Ranking nanobody variants against a bacterial ABM domain protein

Our target is a bacterial ABM domain-containing protein. The site we are looking at is a helical stretch rich in charged side chains, together with nearby loops and strands.

Here is the target: MIQLSGKLICKTLDESESVRRFLPEHIRLTKNEPGCVSFVVQATSDPLIWTVEELFADQKSFDAHQERTKKSRWAVETATILREYEIQEVV

And here is the starting nanobody: QLQLVESGGGLVQAGGSLRLSCTASGSVYSMGWFRQGPGKEREFVAVIYIEDGSTYYVDSVKGRFTISRDNAKNTLYLQMNSLKSEDTAVYYCAAIVWKGPVPTIYWGKGTRVTVSS

Co-folded model of the target and the binder:
């Protein structure tokens, strides 16, 4: 399996509001993807920080998720937000 | 390095029209326009997706602005009609390039649009 863990680090509250606004559809579309095992994005006590945890069945499913994501409103609306991600293969 | 060159800005009366152009020096997945008004943060205006040509606009410009692309020339256009004083801004061409799950945004230098009443 492929695991992605990390954070969205917003520079402004406007960026954080973009996450709040566009995240529900992004989650819905991602959970309908073949090979999406788990997909969790959560607010933290810091209004500028969101945690991200993703698990996909294999590299192919993870790559397909990346290709769909690039073409989404989520991608455009959150493109300015700093991402700190770690990606690893897990059993 | 991806480079973006904007043109077409200028002074125009309210109700008038302008067309912005942006030429990219390389292949990109999506291109768009952002703008920064006086004393404001840079805001999203419009995007076009290369693969299917679909578009998305911020609500304040819907019906007035049209984004389009000439794929052969690697050129992005923004047709701006029915211009209002609140459209006064520096307009930035942007290209969004994804390396895995991480985006990089390439910004142009901007072209100034001034709408006088």
């Amino acid at each position: 399996m492929i695991q992605l863990s990390g954070k969205l680090i917003c520079k402004t509250l406007d960026e954080s509001e973009s996450v709040r606004r566009f995240l529900p559809e992004h989650i819905r579309l991602t959970k309908n993807e073949p090979g999406c095992v788990s997909f969790v994005v959560q607010a933290t006590s810091d209004p500028l920080i969101w945690t991200v945890e993703e698990l996909f069945a294999d590299q192919k499913s993870f790559d397909a998720h990346q290709e769909r994501t690039k073409k989404s409103r989520w991608a455009v609306e959150t493109a300015t937000i700093l991402r700190e991600y770690e990606i690893q293969e897990v059993v | 390095q991806l480079q973006l060159v904007e043109s077409g800005g200028g002074l125009v009366q309210a109700g008038g029209s302008l067309r912005l152009s942006c030429t990219a020096s390389g292949s990109v997945y999506s291109m768009g326009w952002f703008r920064q008004g006086p004393g404001k943060e840079r805001e999203f205006v419009a995007v076009i997706y290369i693969e299917d040509g679909s578009t998305y606009y911020v609500d304040s410009v819907k019906g007035r602005f049209t984004i389009s692309r000439d794929n052969a020339k690697n050129t992005l256009y923004l047709q701006m009609n029915s211009l209002k004083s609140e459209d006064t801004a520096v307009y930035y061409c942007a290209a969004i390039v994804w390396k895995g799950p991480v985006p990089t945004i390439y910004w142009g230098k901007g072209t100034r649009v001034t709408v006088s009443s």

Numbering runs sequentially along each chain, without an antibody scheme. Structures and outcomes alike are computed, so what I say about binding reflects predicted interface quality, with no experiment behind it.

At the start, the binder's Phe44, Val47, Tyr49, Glu51 and Tyr56 face the target between Lys71 and Glu77. The binder's long loop, from Ile96 to Ile105, reaches across the target's Ala79 to the strands. We compare each variant with the best design so far, which I call the template. Edited residues always belong to the binder.

1. We begin with Tyr29 to Arg and Ile105 to Leu; the binder is now predicted to bind much less readily. In the template, Tyr29 grazes the target's Lys70, and Ile105 rests on its Ala79 and Thr80. The variant has no reliable placement, so we have no new contacts to read. Arginine may be repelled by the lysine, though the reshaped side chain at 105 could also matter.

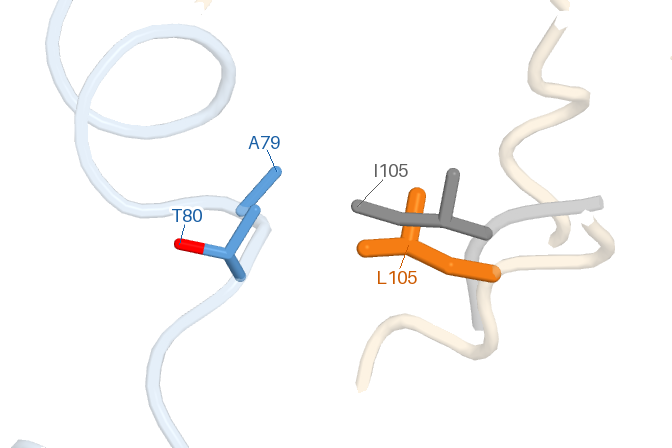
Ile105 to Leu beside the target's Ala79 and Thr80, with the old side chain gray, the new one orange and target residues blue. Each close-up shows one of several predicted models, with close polar atoms joined by dashes; the text counts only contacts that most of the models share.

2. If Tyr49 to His and Val102 to Pro are introduced, binding is expected to weaken sharply. Tyr49 lies against the target's Lys71 and hydrogen-bonds to its Ser72 backbone, while Val102 only brushes its Arg83 and Tyr85. The variant cannot be placed with confidence. Histidine offers less packing surface and proline restricts the loop backbone, so either could be responsible.

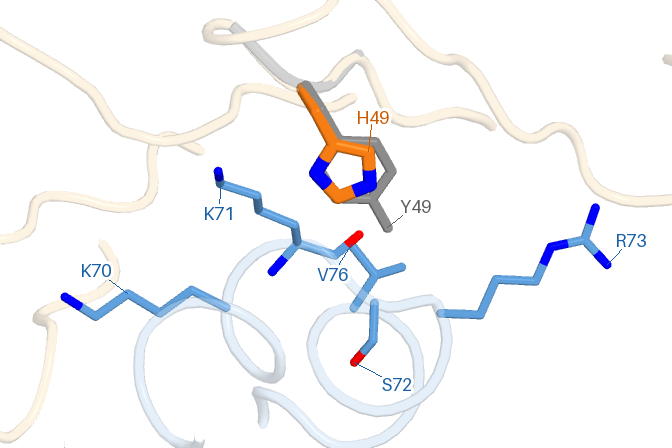
Tyr49 to His, with the target's Lys71, Ser72 and Val76.

3. Val47 to Leu and Tyr49 to Phe, applied together, yield a binder predicted to be about equivalent to the template. Leucine keeps the contact with the target's Val76. Phenylalanine stays against the target's Lys71 but, lacking a hydroxyl, gives up the bond to its Ser72. Packing elsewhere shows both gains and losses. That hydrogen bond appears dispensable here, and the template stays as it is.

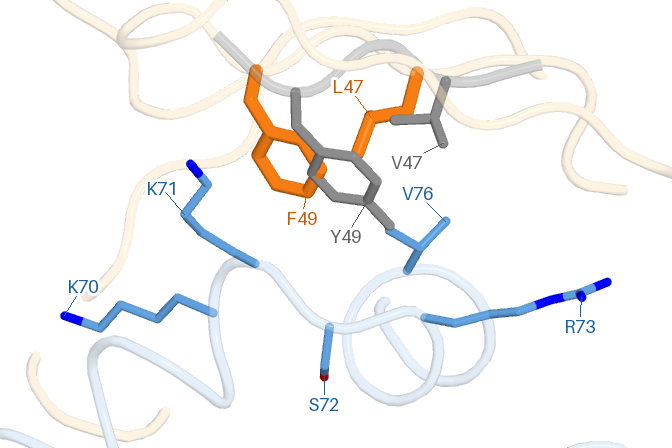
Tyr49 to Phe and Val47 to Leu, near the target's Lys71, Ser72 and Val76.

4. The variant with Tyr29 to Gln and Tyr56 to Phe is much like the template in predicted binding. Position 29 still only skims the target's Lys70. Phe56 keeps the target's Arg73 and picks up its Ser72, but loses the packing and hydrogen bond with its Glu77. The binder's Trp98 also leaves the target's Arg83. The ring alone seems able to serve at 56.

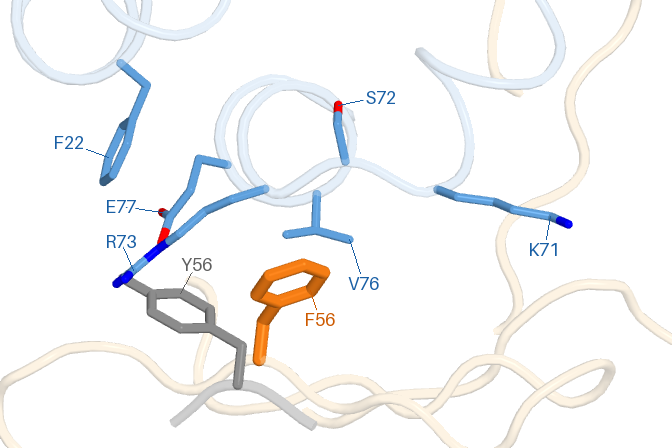
Tyr56 to Phe among the target's Ser72, Arg73 and Glu77.

5. Tyr49 to Trp with Tyr56 to Asn is worth a look, because it severely impairs modelled binding. The two tyrosines cover the target's Lys71, Ser72, Arg73 and Glu77, and with their replacements no dependable complex emerges. Both positions have accepted phenylalanine, so tryptophan may be too bulky at 49, or asparagine may cover too little at 56.

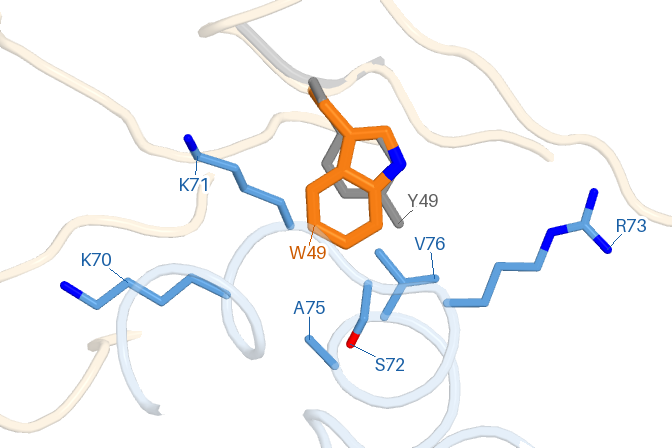
Tyr49 to Trp, with the target's Lys71, Ser72, Arg73 and Val76.

6. Next come Pro101 to Arg and Pro103 to Thr; the binder is now predicted to bind far less readily. Pro101 nestles among the target's Leu4, Gln66, Tyr85 and Ile87, and Pro103 meets its Ala79 and Arg83. The variant's position is uncertain. A long, charged arginine probably suits that largely nonpolar patch poorly, and removing both prolines may loosen the loop.

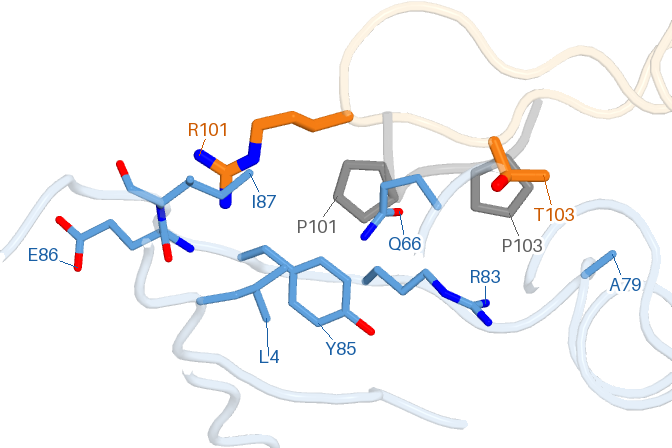
Pro101 to Arg and Pro103 to Thr, facing the target's Leu4, Ala79, Arg83, Tyr85 and Ile87.

7. If we introduce Trp98 to Ala and Val102 to Leu, predicted binding falls steeply. Trp98 spreads its ring over the target's Lys70, Ala75 and Arg83, a surface alanine cannot cover. Since Val102 makes only glancing contact, I suspect the missing ring, but we have paired edits and no trustworthy new structure.

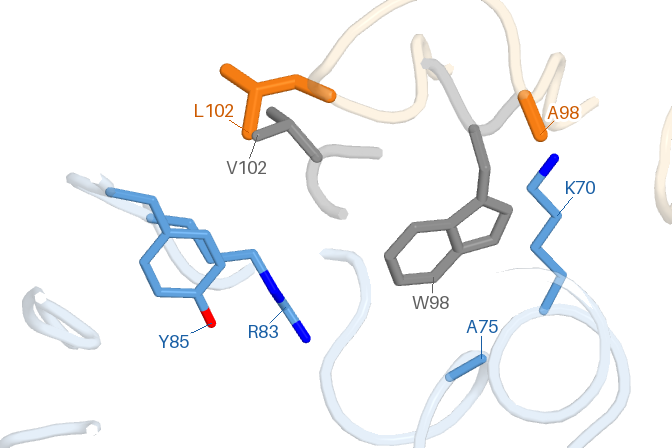
Trp98 to Ala and Val102 to Leu, with the target's Lys70, Ala75, Arg83 and Tyr85.

8. Glu51 to Asp and Trp98 to Gln, applied to the template, yield a much looser binder in the prediction. Glu51 forms a salt bridge with the target's Lys71, and aspartate keeps the charge with less reach. Glutamine puts a flexible amide where Trp98 offers a broad, flat face. No convincing arrangement results, and lost tryptophan packing is again a plausible cause.

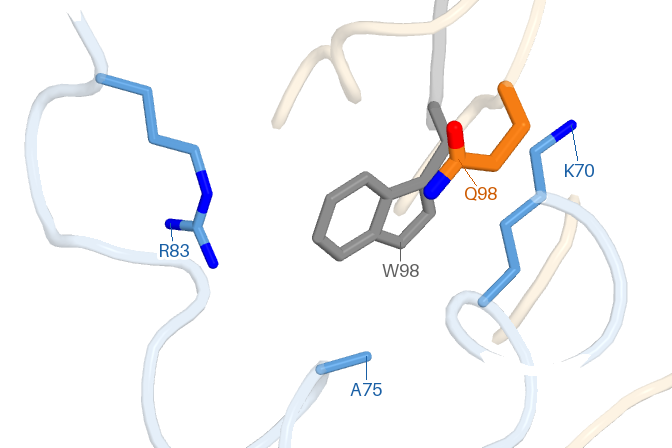
Trp98 to Gln beside the target's Lys70, Ala75 and Arg83.

9. The variant with Tyr29 to Asp and Tyr49 to Phe is predicted to be a far stronger binder than the template. Where tyrosine hardly reaches the target's Lys70, Asp29 packs against it and forms a salt bridge. Phe49 loses the backbone bond but touches the target's Val76 as well as its Lys71, and the binder's Glu41 gains contacts with the target's Thr12 and Asp14. Phe49 brings no gain alongside Leu47 in trial 3, which points toward the new charge pair without proving it. Both edits go into the template.

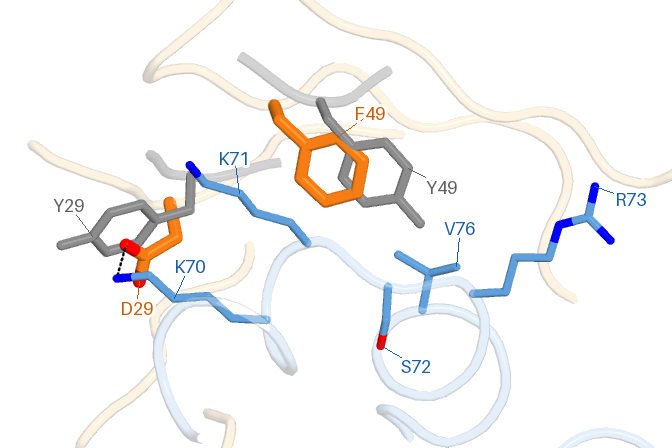
Tyr49 to Phe and Tyr29 to Asp, with the target's Lys70, Lys71 and Val76.

10. Pro101 to Ser with Pro103 to Ser deserves a look, because it greatly impairs computed binding. The prolines sit on the target's strands and its Ala79, whereas the serine variant finds no reliable fit. Serine is small, so crowding is an unlikely explanation here. Lost nonpolar contact or lost rigidity would fit both this result and trial 6.

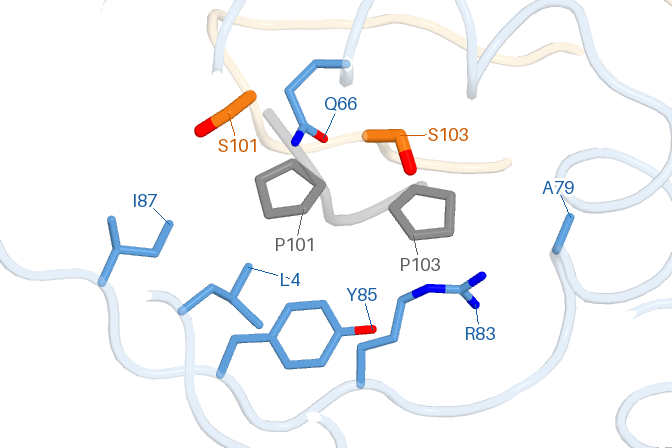
Pro101 to Ser and Pro103 to Ser, near the target's Leu4, Ala79, Arg83 and Tyr85.

11. Now take Val47 to Leu and Tyr56 to Gln; the modelled binder binds much less readily. Leu47 hardly retains valine's contact with the target's Val76. Position 56 trades its contacts with the target's Arg73, Val76 and Glu77 for a hydrogen bond to the backbone of its Lys71. The binder's Asp52 gains a salt bridge to that lysine, but Asp29 loses its own to the target's Lys70. Because Leu47 is tolerated in trial 3, I suspect that glutamine shifts the interface.

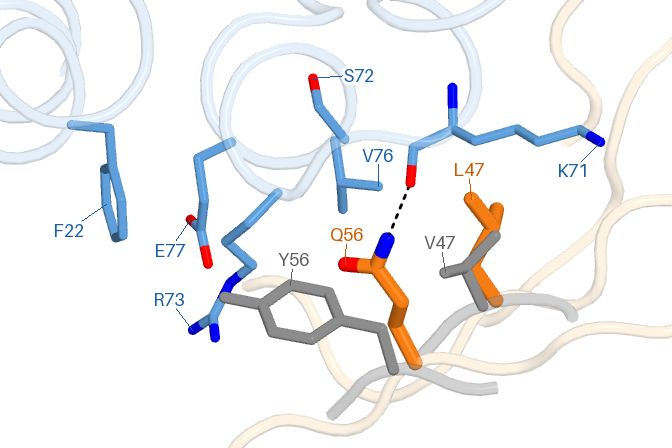
Tyr56 to Gln and Val47 to Leu, with the target's Lys71, Arg73, Val76 and Glu77.

12. If Asp29 to Gln and Ile96 to Tyr are introduced, binding is expected to weaken greatly. Neutral glutamine cannot keep the salt bridge to the target's Lys70. Ile96 only just reaches the target's Ala79, and there may be no room for a tyrosine ring. Without a credible complex, both explanations remain open.

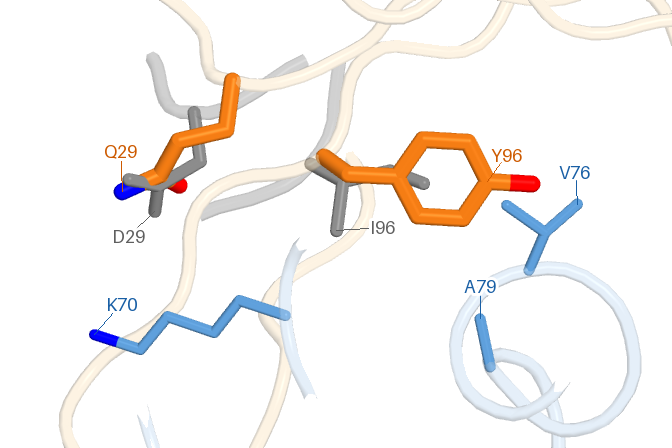
Ile96 to Tyr and Asp29 to Gln, near the target's Lys70, Val76 and Ala79.

13. Glu51 to Ser and Ile105 to Val, applied together, yield a binder predicted to be tighter. In the template, Glu51 pairs with the target's Lys71 but also lies near its negatively charged Glu67. Serine gives up both the attraction and the repulsion, and scarcely meets the lysine. Val105 keeps isoleucine's contacts with the target's Ala79 and Thr80. Relief of repulsion may explain the gain, though neither edit is tested alone. We carry both forward.

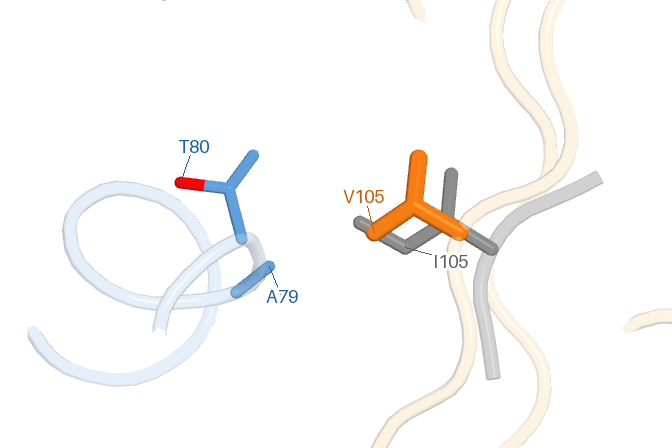
Ile105 to Val beside the target's Ala79 and Thr80.

14. The variant with Asp29 to Ser and Asp52 to Tyr is computed to be a far weaker binder than the template. These aspartates form salt bridges with the target's Lys70 and Lys71, respectively. Ser29 makes no lasting contact, while Tyr52 lies against that Lys71 and hydrogen-bonds to it. Those neutral contacts apparently cannot replace the charge pairs.

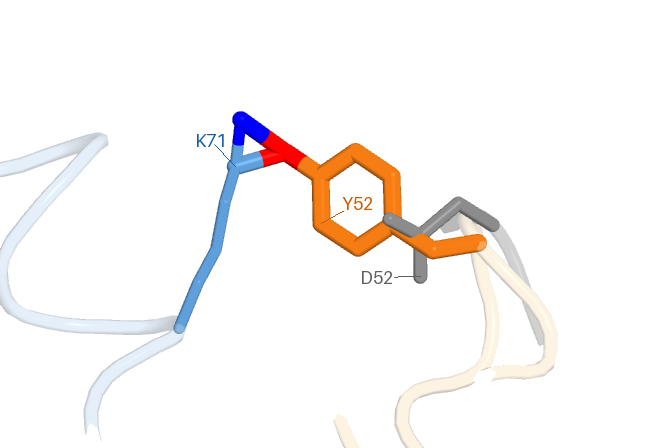
Asp52 to Tyr next to the target's Lys71.

15. Trp98 to Ala with Pro101 to Arg merits attention, because it sharply reduces predicted binding. We remove the ring lying on the target's Lys70 and Ala75, along with the proline seated on its strands, and no secure placement remains. This echoes trials 6 and 7, and suggests that the improved template still depends on this loop.

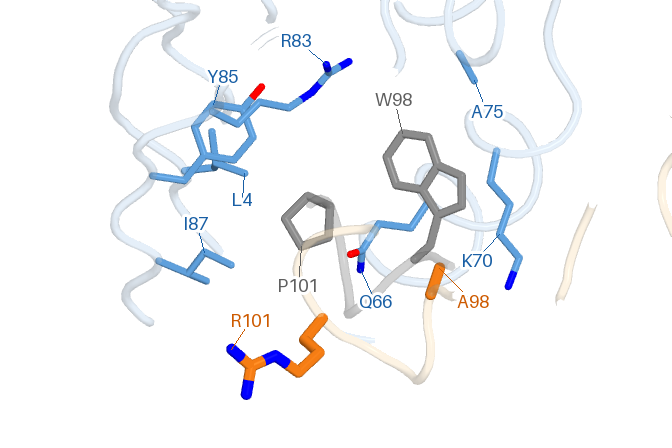
Pro101 to Arg and Trp98 to Ala, with the target's Leu4, Lys70, Ala75, Tyr85 and Ile87.

16. We turn to Asp29 to Ser and Pro103 to Thr; the binder is now expected to bind far less readily. The edits remove the charge facing the target's Lys70 and the ring against its Ala79 and Arg83, leaving the complex poorly defined. Each edit has already appeared in another unfavorable pair, so we cannot divide the blame.

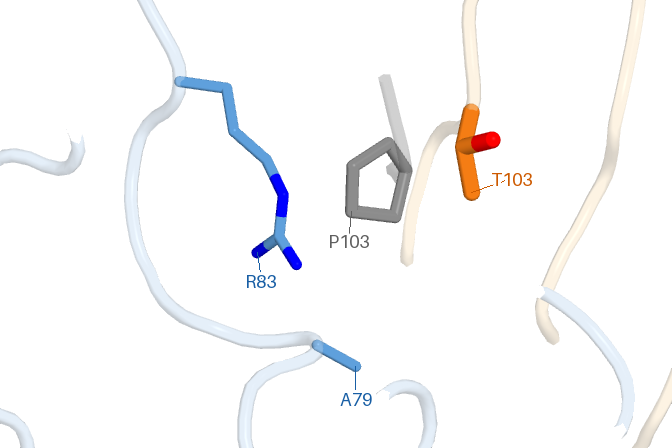
Pro103 to Thr beside the target's Ala79 and Arg83.

17. If Gly53 to Ser and Lys99 to Arg are introduced, predicted binding stays about the same. Neither position holds a consistent contact with the target, before or after, which probably explains why these modest changes pass unnoticed. We keep the template.

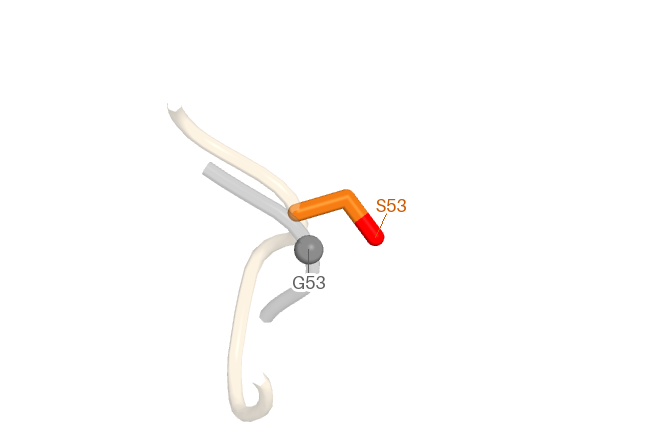
Gly53 to Ser, with no target residue near enough to be drawn.

18. Asp29 to Thr and Tyr56 to Pro, applied to the template, yield a much looser predicted binder. Threonine lacks the charge that pairs with the target's Lys70. Proline cannot reproduce tyrosine's hydrogen bonds to the target's Arg73 and Glu77, and may distort the binder's backbone. The variant has no dependable placement, and either loss could contribute.

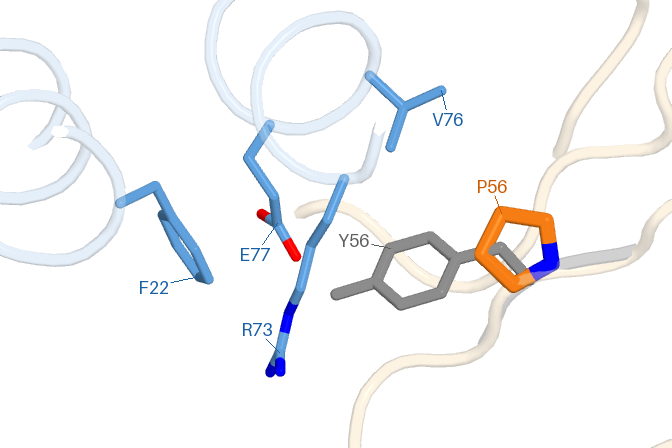
Tyr56 to Pro, with the target's Phe22, Arg73, Val76 and Glu77.

19. The variant with Tyr56 to Asp and Gly100 to Tyr is about level with the template in predicted binding. Asp56 exchanges tyrosine's packing and hydrogen bonds for a salt bridge to the target's Arg73. Where glycine only grazes the target's Gln66, Tyr100 lies against its Phe62 and Gln66 and hydrogen-bonds to its Asp63. Meanwhile, the binder's Pro101 loses the target's Leu4 and Gln66. Gains and losses may cancel, and neither edit is kept.

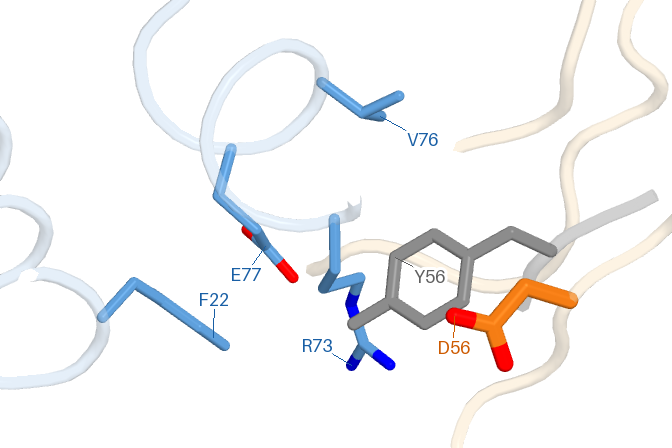
Tyr56 to Asp, with the target's Phe22, Arg73, Val76 and Glu77.

The best design overall is the one from trial 13, whose predicted interface is confident and ranks far above the start. It carries Tyr29 to Asp, Tyr49 to Phe, Glu51 to Ser and Ile105 to Val.

Here is its sequence: QLQLVESGGGLVQAGGSLRLSCTASGSVDSMGWFRQGPGKEREFVAVIFISDGSTYYVDSVKGRFTISRDNAKNTLYLQMNSLKSEDTAVYYCAAIVWKGPVPTVYWGKGTRVTVSS

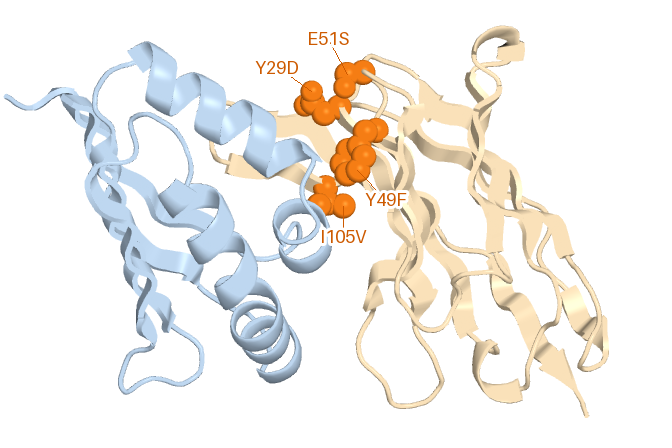
The whole final complex, with the target pale blue, the binder pale orange and side chains that differ from the start as orange spheres.

So what does this target want from a binder? Bearing in mind that the edits all come in pairs, the predictions favor aspartates at binder positions 29 and 52, facing the target's Lys70 and Lys71, and a small neutral residue at 51, where glutamate approaches the target's Glu67.

Around the target's Val76, they favor nonpolar packing from the binder's Phe44, Val47 and Phe49. Binder position 56 seems to need a side chain that engages the target's Arg73: an aromatic ring, or aspartate, at least when Tyr100 accompanies it. In the binder's long loop, they favor the broad ring of Trp98, prolines at 101 and 103, and a compact, branched side chain at 105 against the target's Ala79 and Thr80.

The predictions argue against removing the charges at 29 and 52, against histidine or tryptophan at 49, and against neutral amides or proline at 56. They also disfavor every variant that gives up the loop's tryptophan or either of its prolines.